An antibody Fv against a Bacillaceae ribonucleotide reductase stimulatory protein

The starting design is an antibody Fv that sits against the ribonucleotide reductase stimulatory protein of Bacillaceae, using all three heavy-chain CDR loops and the light chain's CDR-L3. Every verdict on binding comes from assessing a modelled interface, so structures and outcomes alike are computed, not measured.

Target sequence: MKILFDSRTGNVKRFTEKLPFECEQITESSCVDEPYVLLTYTTGFGDLSPRTRQFLESNHRWLVAVAASGNRIWGDRFARSADLIATMYHVPILHKFELSGTATDVAHFIQEVHSIDNTNAKLSTKVGSA

Starting design: VH: QVQLQESGPGLVKPSETLSLTCTVSGFLIKGRNWHWVRQAPGKGLEWLGVIDELEDTAYNTPFTSRLTISVDTSKNQFSLKLSSVTAADTAVYYCARDDSEYIVHWGQGTLVTVSS VL: EIVLTQSPDFQSVTPKEKVTITCRASQSVSSSLHWYQQKPDQSPKLLIKHASTLESGIPSRFSGSGSGTDFTLTINSLEAEDAATYYCQQSYTILHTFGQGTKLEIK

Predicted structure:
Amino acid sequence: MKILFDSRTGNVKRFTEKLPFECEQITESSCVDEPYVLLTYTTGFGDLSPRTRQFLESNHRWLVAVAASGNRIWGDRFARSADLIATMYHVPILHKFELSGTATDVAHFIQEVHSIDNTNAKLSTKVGSA
Amino acid sequence: QVQLQESGPGLVKPSETLSLTCTVSGFLIKGRNWHWVRQAPGKGLEWLGVIDELEDTAYNTPFTSRLTISVDTSKNQFSLKLSSVTAADTAVYYCARDDSEYIVHWGQGTLVTVSS
Amino acid sequence: EIVLTQSPDFQSVTPKEKVTITCRASQSVSSSLHWYQQKPDQSPKLLIKHASTLESGIPSRFSGSGSGTDFTLTINSLEAEDAATYYCQQSYTILHTFGQGTKLEIK
């Protein structure tokens, strides 16, 4: 599974450095033509970053799931960027974690990605069998 | 060990700007949340505002037009500016560090008196 | 804005007795309510986090309970050193607020 991420202060980047996946940070010119999971962060008041918003306008076709970092100081708006993306693009939320995440957060995210990989492998196998 | 120390003028004239600095030692301020809280003499605690890991700020409603909180990561300091002060702004001012949702470390406090 | 109202404002207490302080929120704060102790001429100190979790290093005679709008701080077998002002604080919304305080004095 391809993992793309958005990080401003390094929290999401540090989370991805703990993963056993190849992770790529999105840019203004990023373009994706294969299934991917997006890891992003949440701005103040529980909003999407401008880069994440712009990227998804052009690249949401292949988005299969989202996870987000947040800051619990924002209370009931913690990691709400994941909720917004899930609503806009009808994808599941794999995980919400605080700042750069814990070992438990990393383990949970890995488990969720493997669950998606198994589903995608089953779809690819059906096409090849036919 | 984490220590927070408020510094700044103890006396400010009405209509001027109250300016305080919090120096943090034993902990890096970059990527964390930082609070200001005040306490008027003989009164309760009043939360003023916070600056988060993205340097986004939230201010208590009465202060939204007068309060600025900022961070200087090179000096490991954060600061408060409160404009257009009156005698009602006389208080002990505390800087503080949270641990997620609650304050775990408080500065010792500094009294600021607003008087002619 | 979430208003936190403490009761009582002031209480004169006898050592070794059980003391109960309440905090009522104007709307639900779930379990995002925390308790602080402030002794005269000192900075506040965290006692209880998330309504009922005792902070490390705080004596076990302190406990907290409640959720939603009604919260209680309890001191079982009060000690003389517990004479202080106690504050509740909510973090359910970004606009954190404190209760007005409850002052405990020794009889």

Numbering is sequential along each chain. Antibody residues are marked heavy or light, and all others belong to the target.

At the centre, heavy N33, H35 and V50 and light I94 and H96 surround target I73, while heavy D52, heavy A58 and light I94 meet its neighbour W74. Heavy L54 lies against target R8, T9, Y41 and T43, and hydrogen bonds reach target residues including G44, N71, D76 and E98. Each mutant is compared with the best design so far, the parent sequence.

What happens with heavy V50→A and heavy D52→T, both in CDR-H2?

Result: The mutant is predicted to bind far worse. In the parent sequence, the valine touches target I73 and the aspartate hydrogen-bonds to W74. No reliable pose emerges for the mutant, so weakened support for this central pair is only a plausible explanation.

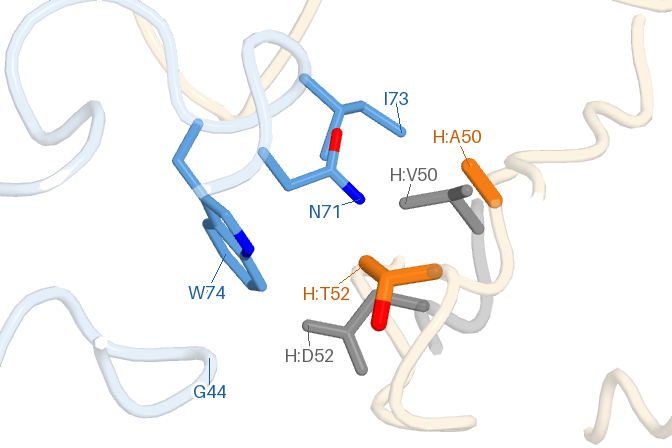
Heavy V50→A and D52→T near target I73 and W74, with old side chains in gray, new ones in orange and target residues in blue. The close-ups each come from a single predicted structure, whose polar contacts are dashed; the discussion ignores those that don't recur across predictions.

How about heavy D56→S in CDR-H2 with light Y92→V in CDR-L3?

Result: Predicted affinity is much lower. The aspartate normally hydrogen-bonds to the backbone of target G44, and the tyrosine rests against D76, sharing a backbone hydrogen bond with it. Serine may fall short, or valine may reshape its loop, but the model is too uncertain to say.

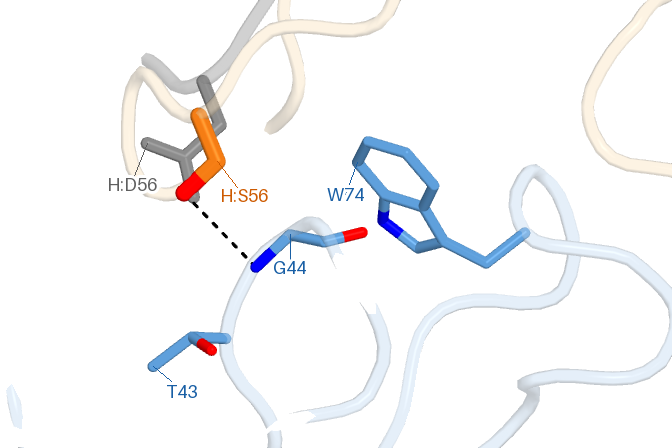
Heavy D56→S beside target T43, G44 and W74.

What do heavy L54→F in CDR-H2 and heavy S100→F in CDR-H3 do?

Result: This pair is predicted to bind much worse. The leucine fits against target R8, T9, Y41 and T43, and the serine hydrogen-bonds to E98. Rigid rings may crowd either site, though there is no dependable new pose to check.

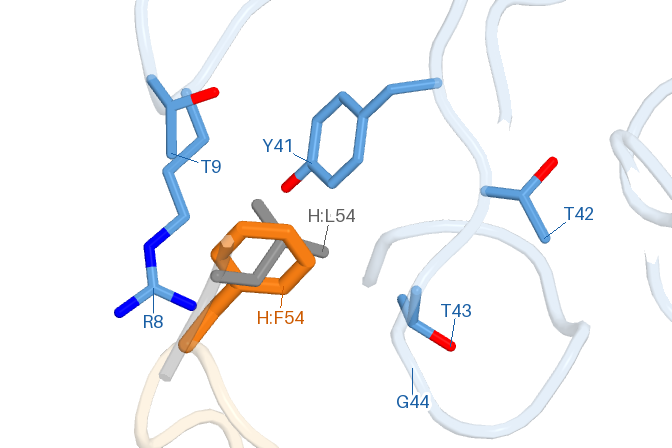
Heavy L54→F among target R8, T9, Y41 and T43.

Does heavy D98→S in CDR-H3 make a difference?

Result: Predicted affinity is higher, and this becomes the parent sequence. Both side chains only graze target I73. The gains appear nearby, where light H96 adds a hydrogen bond to the I73 backbone and light I94 reaches target R77. Removing a charge beside a hydrophobic residue may let the loops settle more closely.

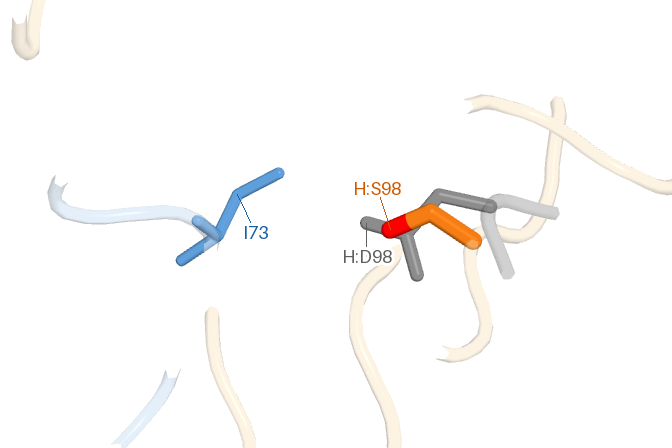
Heavy D98→S next to target I73.

What follows from light S91→H in CDR-L3?

Result: The change lowers predicted affinity. Serine merely brushes target R72 and G75, whereas histidine contacts I73 and hydrogen-bonds to the R72 and I73 backbones. Meanwhile, light H96 loses its own bond to I73, suggesting that the new ring displaces a more favorable arrangement.

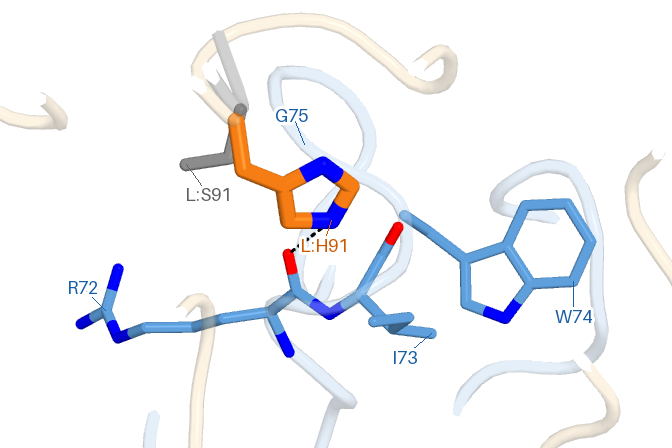
Light S91→H alongside target R72, I73, W74 and G75.

How does the Fv respond to heavy H35→Y in CDR-H1 with light H96→W in CDR-L3?

Result: It is predicted to bind worse. Both histidines sit against target I73. Tyrosine hardly touches it, and tryptophan keeps contact but lacks the backbone hydrogen bond. Heavy S100 also loses its bond to target E98, and light I94 leaves R77, so the larger rings may be shifting the interface.

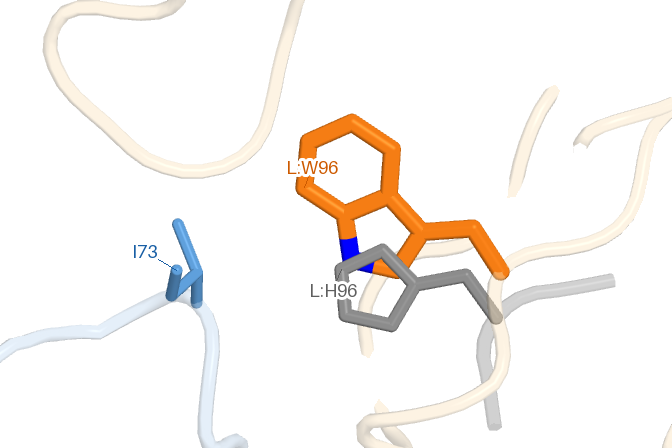
Light H96→W beside target I73.

And what of heavy S100→G?

Result: Predicted affinity is about the same, and the parent sequence keeps its serine. Glycine gives up the hydrogen bond to target E98 and only skims R72, I73 and E98. That bond seems to contribute little overall, perhaps because water can take its place.

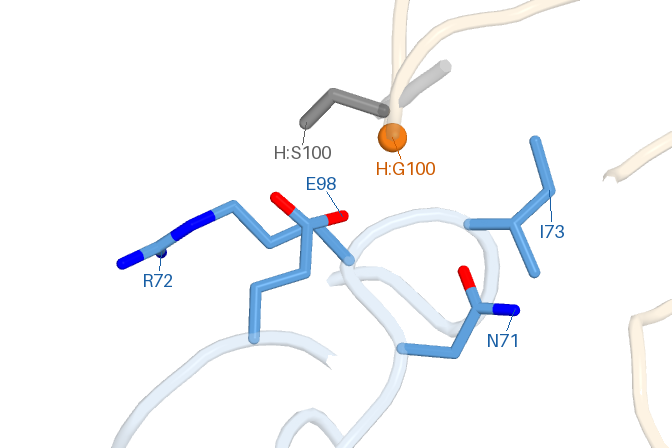
Heavy S100→G near target R72, I73 and E98.

What is the effect of heavy A58→Y in CDR-H2?

Result: Modelled affinity is lower. Tyrosine keeps alanine's contact with target W74 and adds F45, but the pose shifts. Heavy D56 gains a salt bridge to target R8, and heavy R32 meets L99. In exchange, heavy D52 loses its hydrogen bond to W74, heavy H35 and L54 lose their packing against I73 and R8 respectively, and heavy K30 nears the similarly positive target R14. The ring apparently disturbs more than it adds.

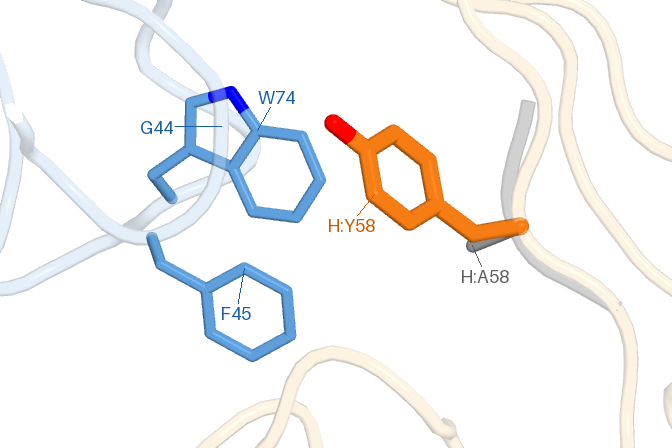
Heavy A58→Y near target G44, F45 and W74, with the old binder laid onto the new pose.

How does heavy N33→D in CDR-H1 fare?

Result: This mutant is predicted to bind worse. Both residues hydrogen-bond to target N71 and touch I73, so the contacts do not explain the drop. One possibility is the cost of partly burying a negative charge.

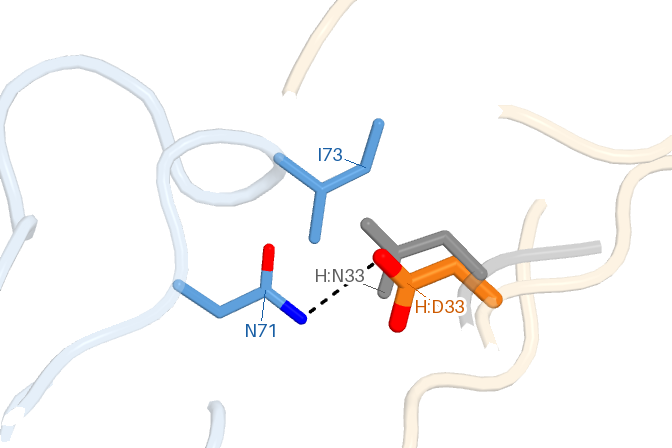
Heavy N33→D beside target N71 and I73.

What if heavy H35→N is paired with light H96→M?

Result: Predicted affinity falls sharply, and the Fv cannot be placed with confidence. Asparagine is smaller than histidine, and methionine cannot supply the side-chain hydrogen bond to the backbone of target I73. Either change could loosen the pocket around that residue.

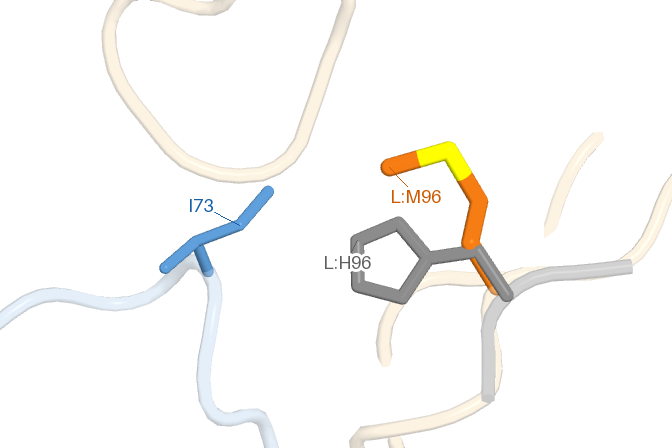
Light H96→M next to target I73.

Where do heavy D52→W and heavy E101→A lead?

Result: The pair is predicted to bind far worse. One change replaces the hydrogen-bond partner of target W74 with a bulky ring, and the other trims a CDR-H3 side chain that leans on R72. No trustworthy pose remains, and their effects cannot be separated.

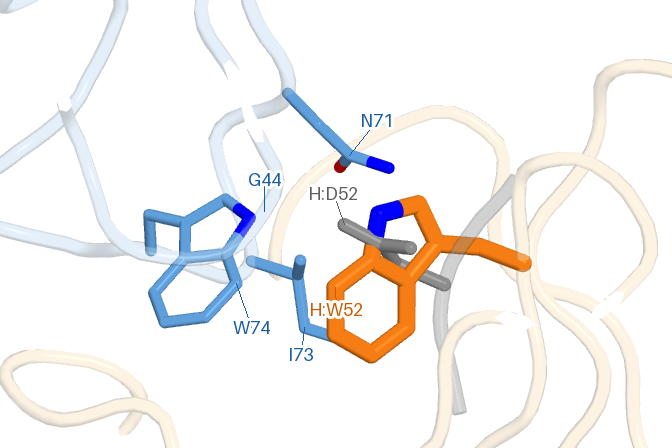
Heavy D52→W near target G44, N71, I73 and W74.

What about light S91→T together with light H96→S?

Result: Predicted affinity is lower. Threonine stays at the fringe of target R72 and G75, as the old serine does. Light S96 makes no lasting contact, and heavy H35 slips off target I73 as heavy D52 moves onto it. Losing the histidine is the likelier cause, although it is not tested alone.

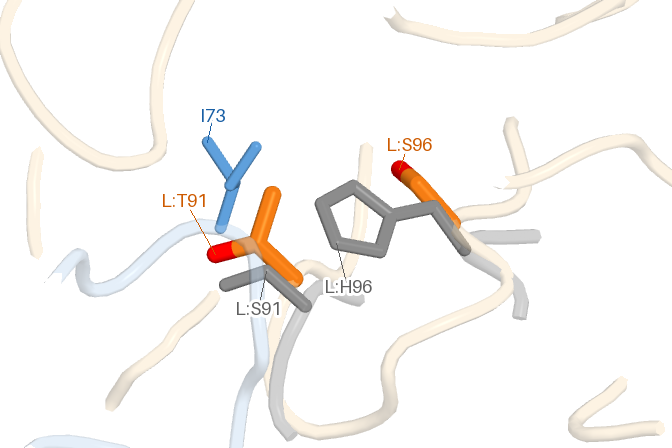
Light S91→T and H96→S around target I73.

What does heavy S100→I do on its own?

Result: It makes predicted binding much worse, leaving no credible pose. Isoleucine cannot keep serine's hydrogen bond to target E98, but glycine loses that too at no clear cost. Branched, hydrophobic bulk is therefore the more probable problem, which also fits the earlier phenylalanine mutant.

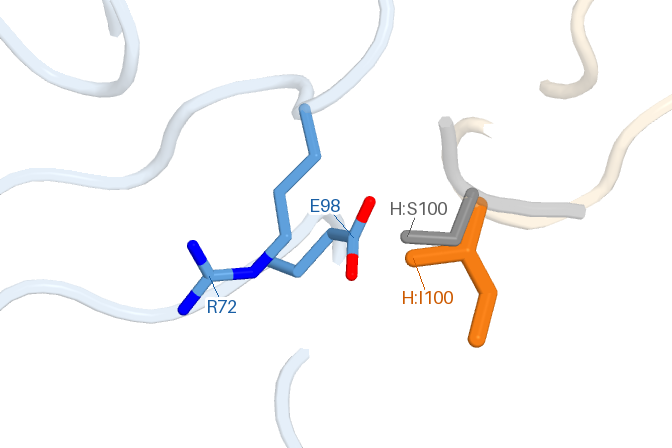
Heavy S100→I near target R72 and E98.

What comes of heavy G31→D in CDR-H1 with light I94→G in CDR-L3?

Result: The mutant is predicted to bind better, and both changes enter the parent sequence. The isoleucine lies against target F45, W74 and R77, whereas glycine only grazes I73, W74 and G75. The aspartate barely reaches target R14 and L99, heavy K30 approaches the like-charged R14, and heavy E53 loses its packing against N71. These contacts do not explain the gain, though glycine might relieve strain in CDR-L3.

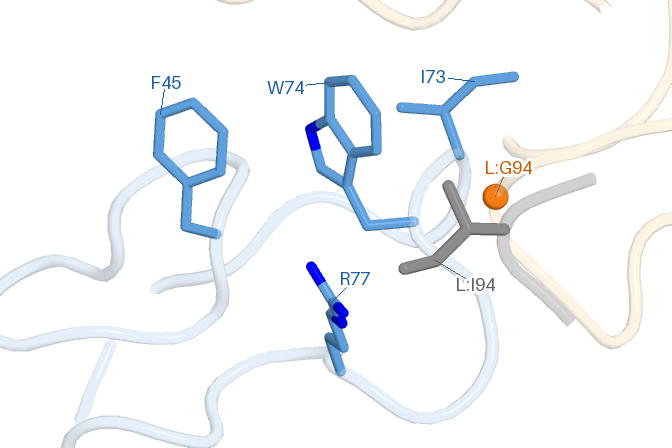
Light I94→G beside target F45, I73, W74 and R77.

How does reversing one change, heavy D31→G, combine with heavy A58→N?

Result: Predicted affinity is higher, and both changes are kept. Glycine makes no stable target contact, heavy K30 moves away from target R14, and heavy E53 again nestles against N71. Asparagine touches target W74, as alanine does. Less repulsion or a closer fit at W74 could be responsible, but neither change is isolated.

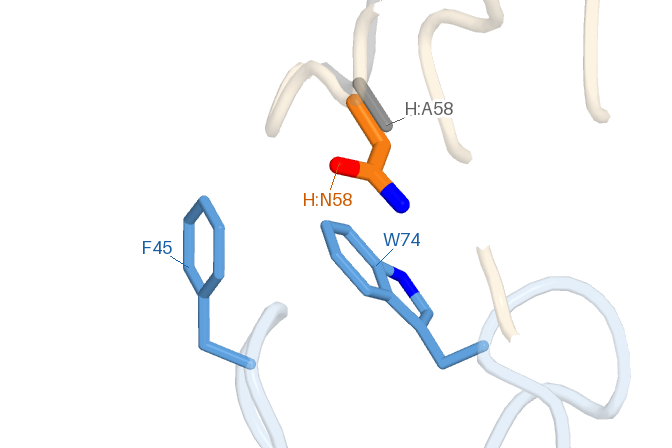
Heavy A58→N next to target F45 and W74.

This last mutant is the best overall. It differs from the start by heavy A58→N, heavy D98→S and light I94→G, and is predicted to bind far better, with moderate confidence in the modelled interface.

Final design: VH: QVQLQESGPGLVKPSETLSLTCTVSGFLIKGRNWHWVRQAPGKGLEWLGVIDELEDTNYNTPFTSRLTISVDTSKNQFSLKLSSVTAADTAVYYCARSDSEYIVHWGQGTLVTVSS VL: EIVLTQSPDFQSVTPKEKVTITCRASQSVSSSLHWYQQKPDQSPKLLIKHASTLESGIPSRFSGSGSGTDFTLTINSLEAEDAATYYCQQSYTGLHTFGQGTKLEIK

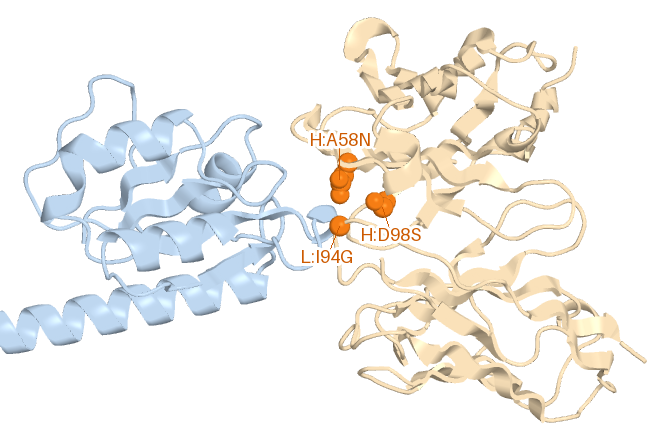
The final complex, with the target in pale blue, the binder in pale orange and side chains that differ from the start as orange spheres.

The predictions favor a binder that cups target I73 and W74 with modestly sized side chains and well-placed hydrogen bonds. Around I73, that means a neutral amide at heavy 33, a small hydrophobe such as valine at heavy 50, and histidines at heavy 35 and light 96. Beside W74, it means aspartate at heavy 52 and a compact residue such as asparagine at heavy 58. Heavy E53, L54, D56 and E101 and light Y92 complete the rim. Many of these positions change only in pairs, and heavy E53 never changes, so their individual needs are less certain.

Elsewhere, the predictions favor small residues: serine over aspartate at heavy 98, serine or glycine at heavy 100, serine at light 91 and, on paired evidence, glycine at light 94. They argue against a negative charge at heavy 33 and against bulk at heavy 58, heavy 100 or light 91, even when a larger side chain makes extra contacts.